Fitting a minibinder to a receiver domain

How do you grip a protein surface where oily side chains sit right beside charged ones? Covering the first kind sheds water favorably, while burying the second without a partner is costly. That is the problem facing a 65-residue minibinder aimed at a response regulator receiver domain-containing protein from Pedobacter. All structures and binding effects here are computed, and none has been checked by experiment.

Target sequence: MTNIPIATEKRKLLIFEDEDSMQTILTEVLISDRFQVEFVSKEAIGETNSSEPELILLDHSTAPLSHAENLCEKIKSSFPTTPLIVLSAYPLNNFCNYANHMDLFIAKPFDLNHFLSSIESCLTKG

Starting binder: SPKERLHEKLTPKEYRRMKRVVRKLYKKWRKNPKVSFEQFLKNTGRKFATFGVNLDSDEIIELIQ

Computed backbone of the complex, before any changes:
């Protein structure tokens, strides 16, 4: 009996984060039997990813707010049914079309438990 | 001094996780240091503060060791 067992798939998280140190931190924070994490460059937003993520995180750390909304629009165009969480140091009231561009906004700094529970909440709303 | 150590501030599981993260960041910085060690410590503290984990430079140095 050498058949490969059917692997239990983890919940797929797609993360737009370009800074290597933040990728390292997010990997260790999200490491578990429950998550599979994939990092994608913000420059690759708009390209179809063959992976079908169950949740997307966008770490908005630079650029004017209009650029952040444009990135959200591109992500929703590529993944229209996938929940999108935006992490940002900018106040939420500076974002236009919140309901059309993102499913959840998490302001920096944030509590780790809140961050993790928010991910779980978005995954259950499916 | 024996007080206010990270082992008292963090659970054993949290301590191991933080040590792994900090050591990975330090190894990457050391391999190609683009900023001073002091600036690396400040940057690392700022990034952890994003997650609500407040570590000063001395605590980060302890986790590197």
């Amino acid at each position: 009996m050498t058949n490969i067992p059917i692997a239990t798939e983890k919940r797929k998280l797609l993360i737009f984060e370009d800074e290597d140190s933040m990728q390292t931190i997010l990997t260790e924070v999200l490491i578990s039997d429950r998550f599979q994490v994939e990092f994608v460059s913000k420059e690759a937003i708009g390209e179809t990813n063959s992976s079908e993520p169950e949740l997307i995180l966008l770490d908005h750390s630079t650029a004017p707010l209009s650029h952040a909304e444009n990135l959200c629009e591109k992500i929703k165009s590529s993944f229209p049914t996938t929940p999108l969480i935006v992490l940002s140091a900018y106040p939420l009231n500076n974002f236009c079309n919140y309901a059309n561009h993102m499913d959840l906004f998490i302001a920096k700094p944030f509590d780790l438990n809140h961050f993790l529970s928010s991910i779980e909440s978005c995954l259950t709303k499916g | 001094s024996p007080k206010e150590r990270l082992h008292e501030k963090l659970t054993p599981k949290e301590y191991r996780r933080m040590k792994r993260v900090v050591r990975k960041l330090y190894k990457k910085w050391r391999k190609n240091p683009k900023v001073s060690f002091e600036q690396f410590l400040k940057n690392t503290g700022r990034k952890f503060a994003t997650f609500g984990v407040n570590l000063d430079s001395d605590e980060i140095i302890e986790l590197i060791q």

Each mutant changes the binder and is compared with the baseline, the best design so far.

K24, on binder helix 2, rests against target T24 and forms a salt bridge with target E28. Should we worry that K24Y might hurt binding?

Prediction: Yes, binding is expected to be far worse. The mutant finds no reliable pose, plausibly because neutral tyrosine cannot replace the charge pair.

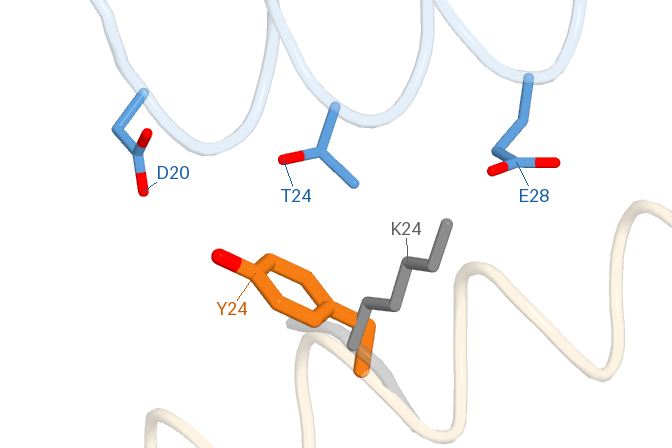
K24Y near target D20, T24 and E28, with the old side chain gray, the new one orange and target residues blue. The close-ups each come from a single predicted structure, whose polar contacts are dashed; the discussion ignores those that don't recur across predictions.

F51, on binder helix 3, nestles among target M22, I25, L26, V29 and F110. Does F51T tighten or loosen the modeled complex?

Prediction: It loosens it greatly, leaving no dependable docking arrangement. Threonine is probably too small and polar for this hydrophobic patch.

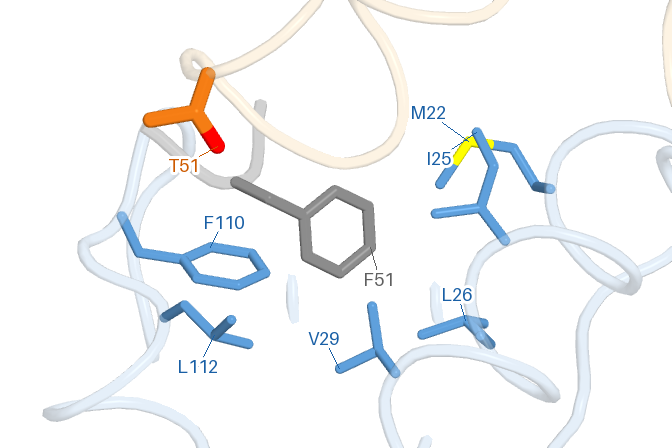
F51T laid onto the baseline pose, with target M22, I25, L26, V29, F110 and L112.

A49, also on helix 3, only grazes target P109. Is complex formation favored or disfavored by A49Y?

Prediction: Strongly disfavored, and the binder's placement becomes uncertain. There may be no room here for a bulky ring.

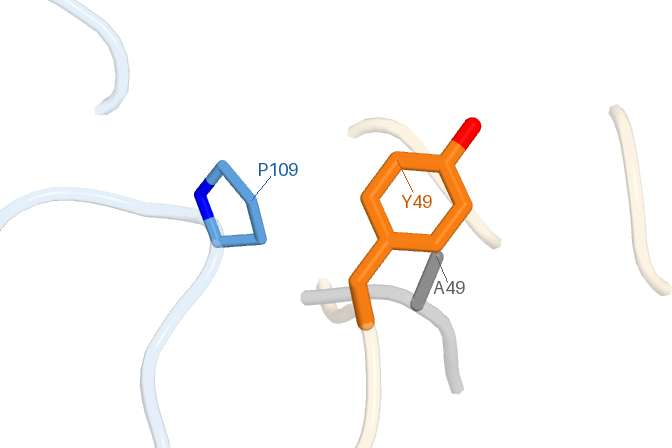
A49Y beside target P109.

G52, in a binder loop, makes a backbone-to-backbone hydrogen bond with target F110. Would G52N count as affinity maturation?

Prediction: No, computed affinity erodes sharply, and no convincing complex emerges. The bond may depend on a backbone shape or close approach that glycine allows.

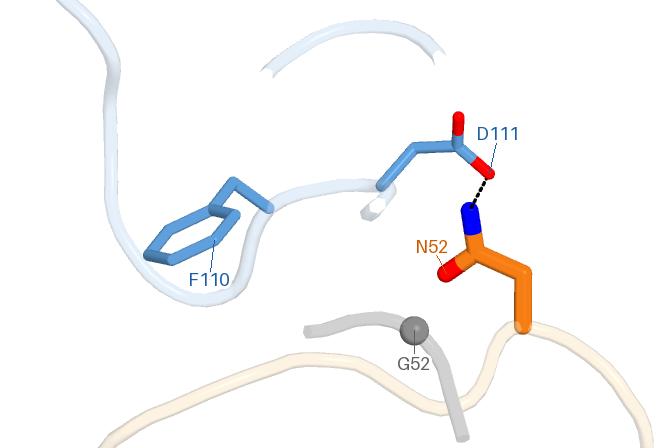
G52N beside target F110 and D111.

V21, on helix 2, leans against target I25 and E28. Is V21I a threat to binding?

Prediction: No, it should enhance binding, and this mutant becomes the baseline. Isoleucine touches the same residues, perhaps filling the space better with its extra carbon, although binder T50 loses its packing against target F110.

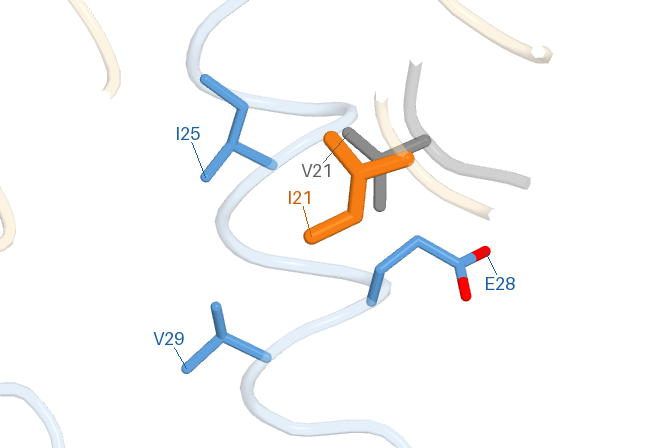
V21I with target I25, E28 and V29.

K28, on helix 2, forms a salt bridge with target D20 and a hydrogen bond with target T24. Does K28H make the modeled complex tighter or looser?

Prediction: Looser. Histidine holds no lasting contact with the target, probably because it is shorter than lysine and mostly uncharged.

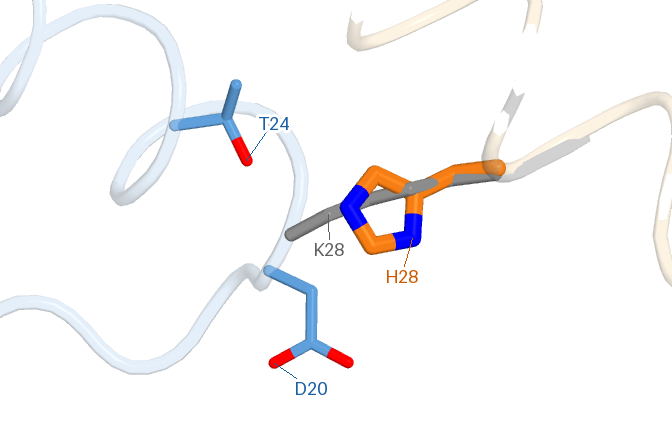
K28H with target D20 and T24.

With I21 in place, binder F51 contacts target M22, I25, L26 and F110. Does F51T favor or disfavor complex formation in this setting?

Prediction: It strongly disfavors it, again without a trustworthy pose. The gain at position 21 apparently cannot make up for the missing ring.

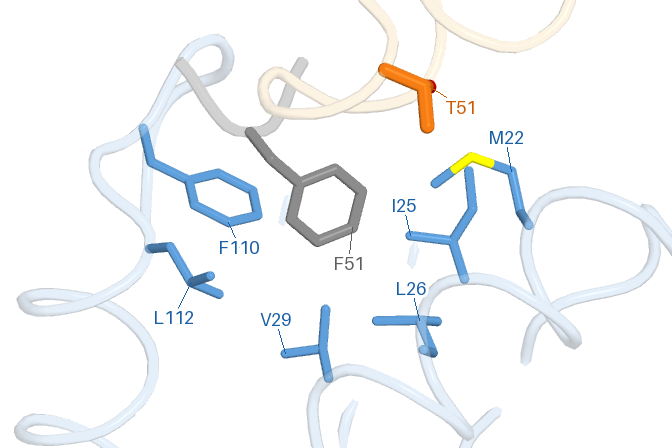
F51T laid onto the baseline pose, among target M22, I25, L26, V29, F110 and L112.

V53, in the binder loop, makes no consistent contact with the target. Is V53F an affinity-maturing mutation?

Prediction: Yes, modeled affinity rises, and V53F joins V21I in the baseline. Phenylalanine reaches target L112, and binder K47 gains a hydrogen bond to target S21. The larger side chain likely extends the hydrophobic interface.

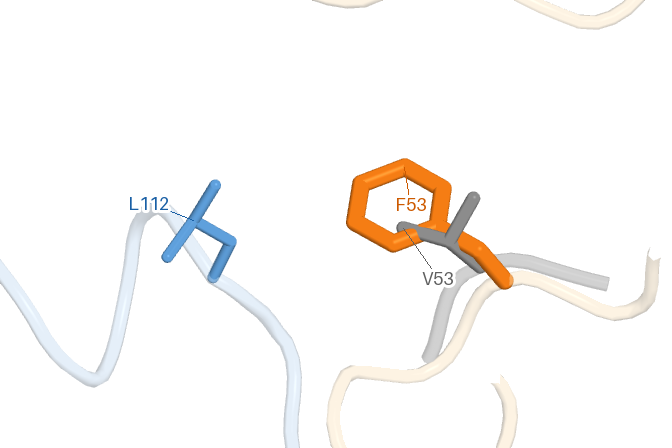
V53F beside target L112.

Next door, binder G52 still bonds to the backbone of target F110. Should G52N worry us on this baseline?

Prediction: Yes, binding is again predicted to be much worse, with no well-defined pose. The loop seems to need its glycine even with F53 alongside.

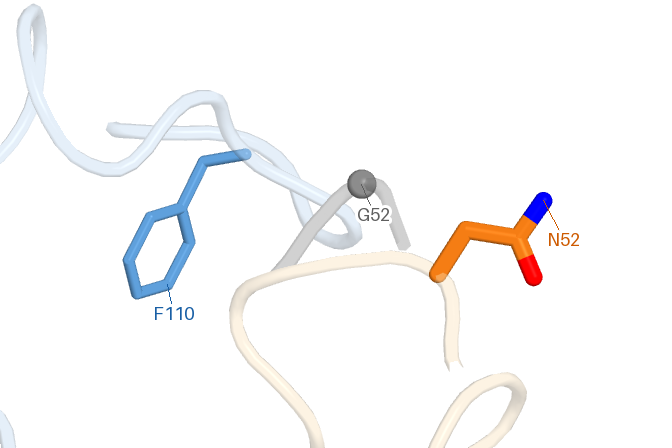
G52N beside target F110.

R17, on helix 2, lies against target V29. In the model, does R17F tighten or loosen the complex?

Prediction: It loosens it. The ring touches target E28 and V29, and binder F51 regains contact with V29 too, so the contacts alone do not explain the decline.

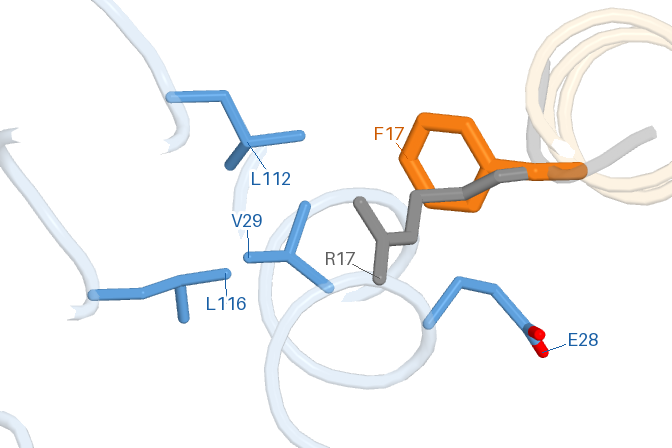
R17F with target E28, V29, L112 and L116.

Binder F51 remains seated against target M22, I25, L26 and F110. Is association favored or disfavored by F51G?

Prediction: Disfavored. Glycine makes no stable target contact, and the binder shifts. Its K28 now packs against target D20 and T24, and its F48 against target M22. Meanwhile, binder L25 leaves target I25, and hydrogen bonds to target T24 and S21 disappear. The rearrangement apparently cannot replace the buried ring.

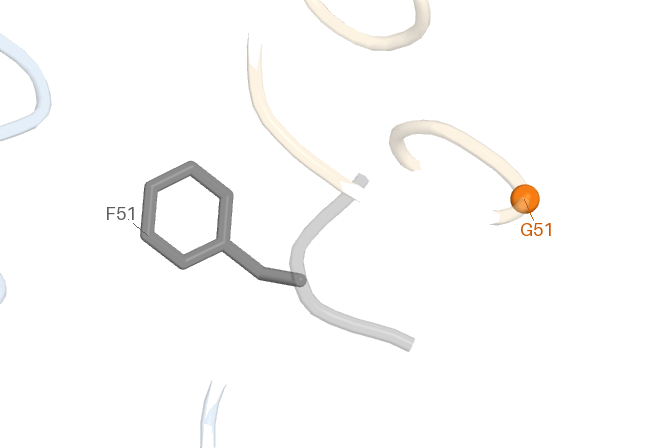
F51G with the old binder laid onto the new pose and no target residue close enough to draw.

Binder A49 still just brushes target P109. Would A49G mature affinity?

Prediction: No, predicted affinity falls steeply. In a shifted pose, glycine bonds to the backbone of target F110, binder T44 meets target M22, and binder K47 trades its contacts with target S21 for a backbone hydrogen bond to target K108. Binder K28 touches target T24 but loses that hydrogen bond. Glycine may destabilize helix 3; taken with A49Y, this suggests a need for a small, helix-friendly residue.

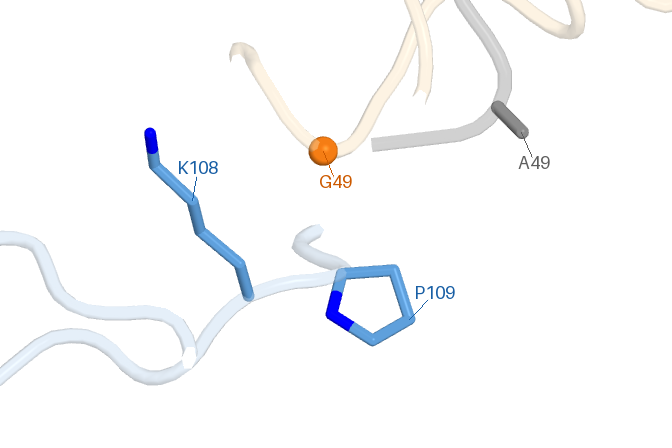
A49G with target K108 and P109, the old binder laid onto the new pose.

T50, on helix 3, now touches target K108 and F110 and shares a backbone hydrogen bond with the latter. Is there reason to fear for binding with T50L?

Prediction: Yes, binding is expected to worsen. Leucine keeps the backbone bond and the K108 contact but stops packing against F110. A purely oily side chain may be a poor neighbor for the target's lysine.

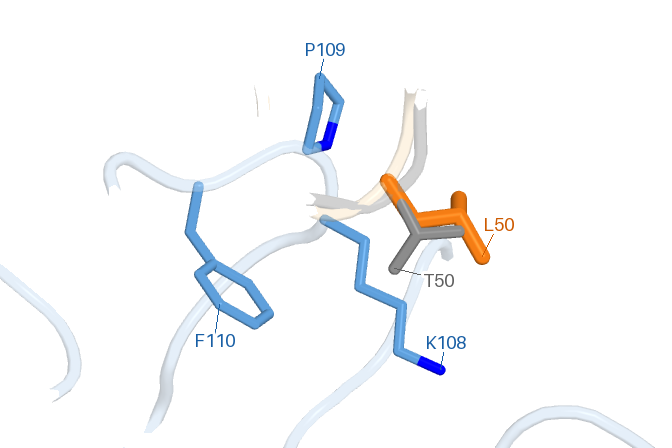
T50L with target K108, P109 and F110.

Back on helix 2, R17 still rests on target V29. Does R17L tighten or loosen the computed complex?

Prediction: It tightens it, so R17L enters the baseline. Leucine touches target E28 and V29, just as phenylalanine did. The difference may lie in its smaller size or stronger preference for helices.

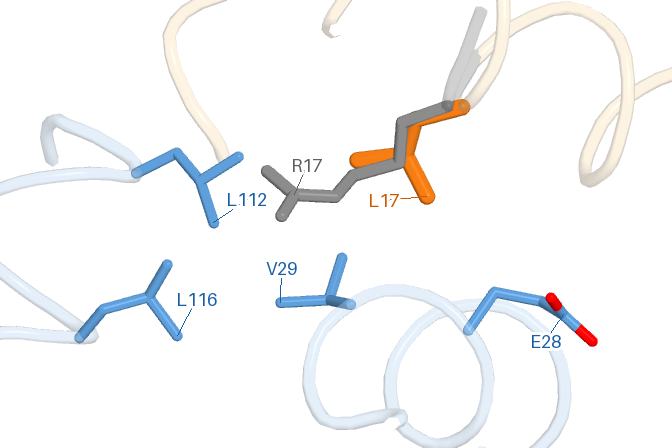
R17L with target E28, V29, L112 and L116.

Binder T50 retains its packing against target K108 and F110, along with its backbone bond. Is complex formation favored or disfavored by T50E?

Prediction: Neither; it is about the same, and threonine stays. Glutamate keeps the backbone bond and K108 contact, loses the F110 packing and adds a salt bridge to K108. That charge pair may offset a loss that leucine could not.

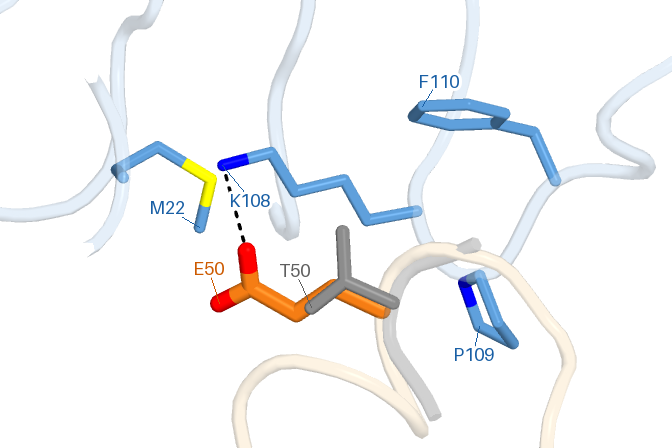
T50E with target M22, K108, P109 and F110.

K47, on helix 3, forms a salt bridge with target E19 and lies along target S21, M22 and I25. Would K47H qualify as affinity maturation?

Prediction: No, modeled affinity stays roughly flat, and lysine is kept. Histidine preserves the packing and hydrogen-bonds to E19, which seems an adequate substitute.

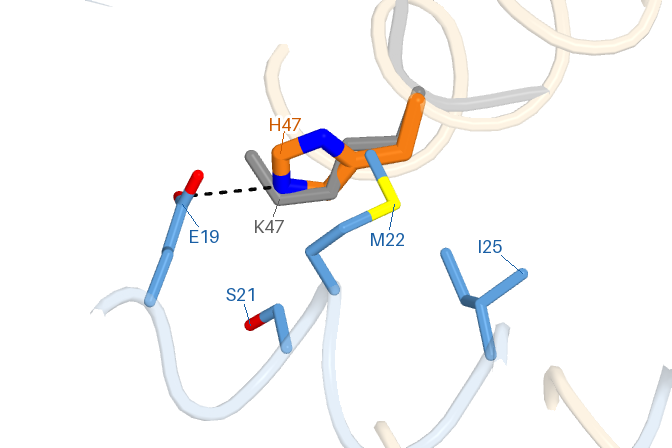
K47H with target E19, S21, M22 and I25.

The best design overall is R17L/V21I/V53F, which has a confidently modeled interface and is predicted to bind far better than the starting binder.

Final binder: SPKERLHEKLTPKEYRLMKRIVRKLYKKWRKNPKVSFEQFLKNTGRKFATFGFNLDSDEIIELIQ

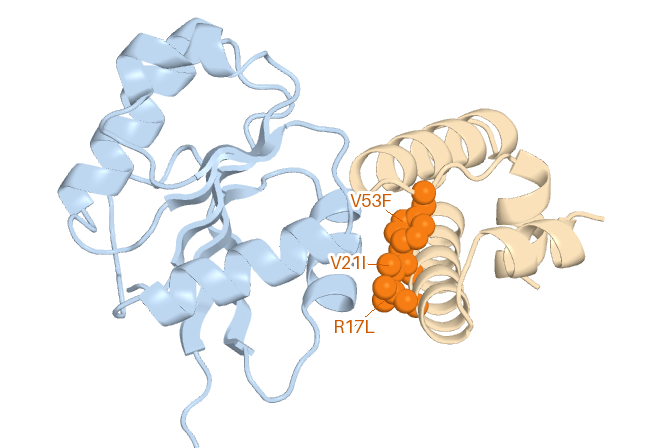
The whole final complex, with the target pale blue, the binder pale orange and the R17L/V21I/V53F side chains as orange spheres.

The predictions favor a hydrophobic center built on the binder's aromatic F51, set against target M22, I25, L26 and F110. Medium-sized aliphatic residues at binder positions 17 and 21, together with L25, cover the target helix, while a ring at 53 reaches target L112.

Around that center, they favor long, positive side chains: binder R20 and K24 facing target E28, and binder K28 facing target D20. There is more latitude at binder positions 47 (lysine or histidine) and 50 (threonine or glutamate). Alanine at 49 and glycine at 52 are best kept, probably because they help the backbone at 50 and 52 bond to target F110.

The changes to avoid in the binder, according to these models, are shrinking F51, trading away the charge at 24 or 28, disturbing A49 or G52, and placing phenylalanine at 17 or leucine at 50.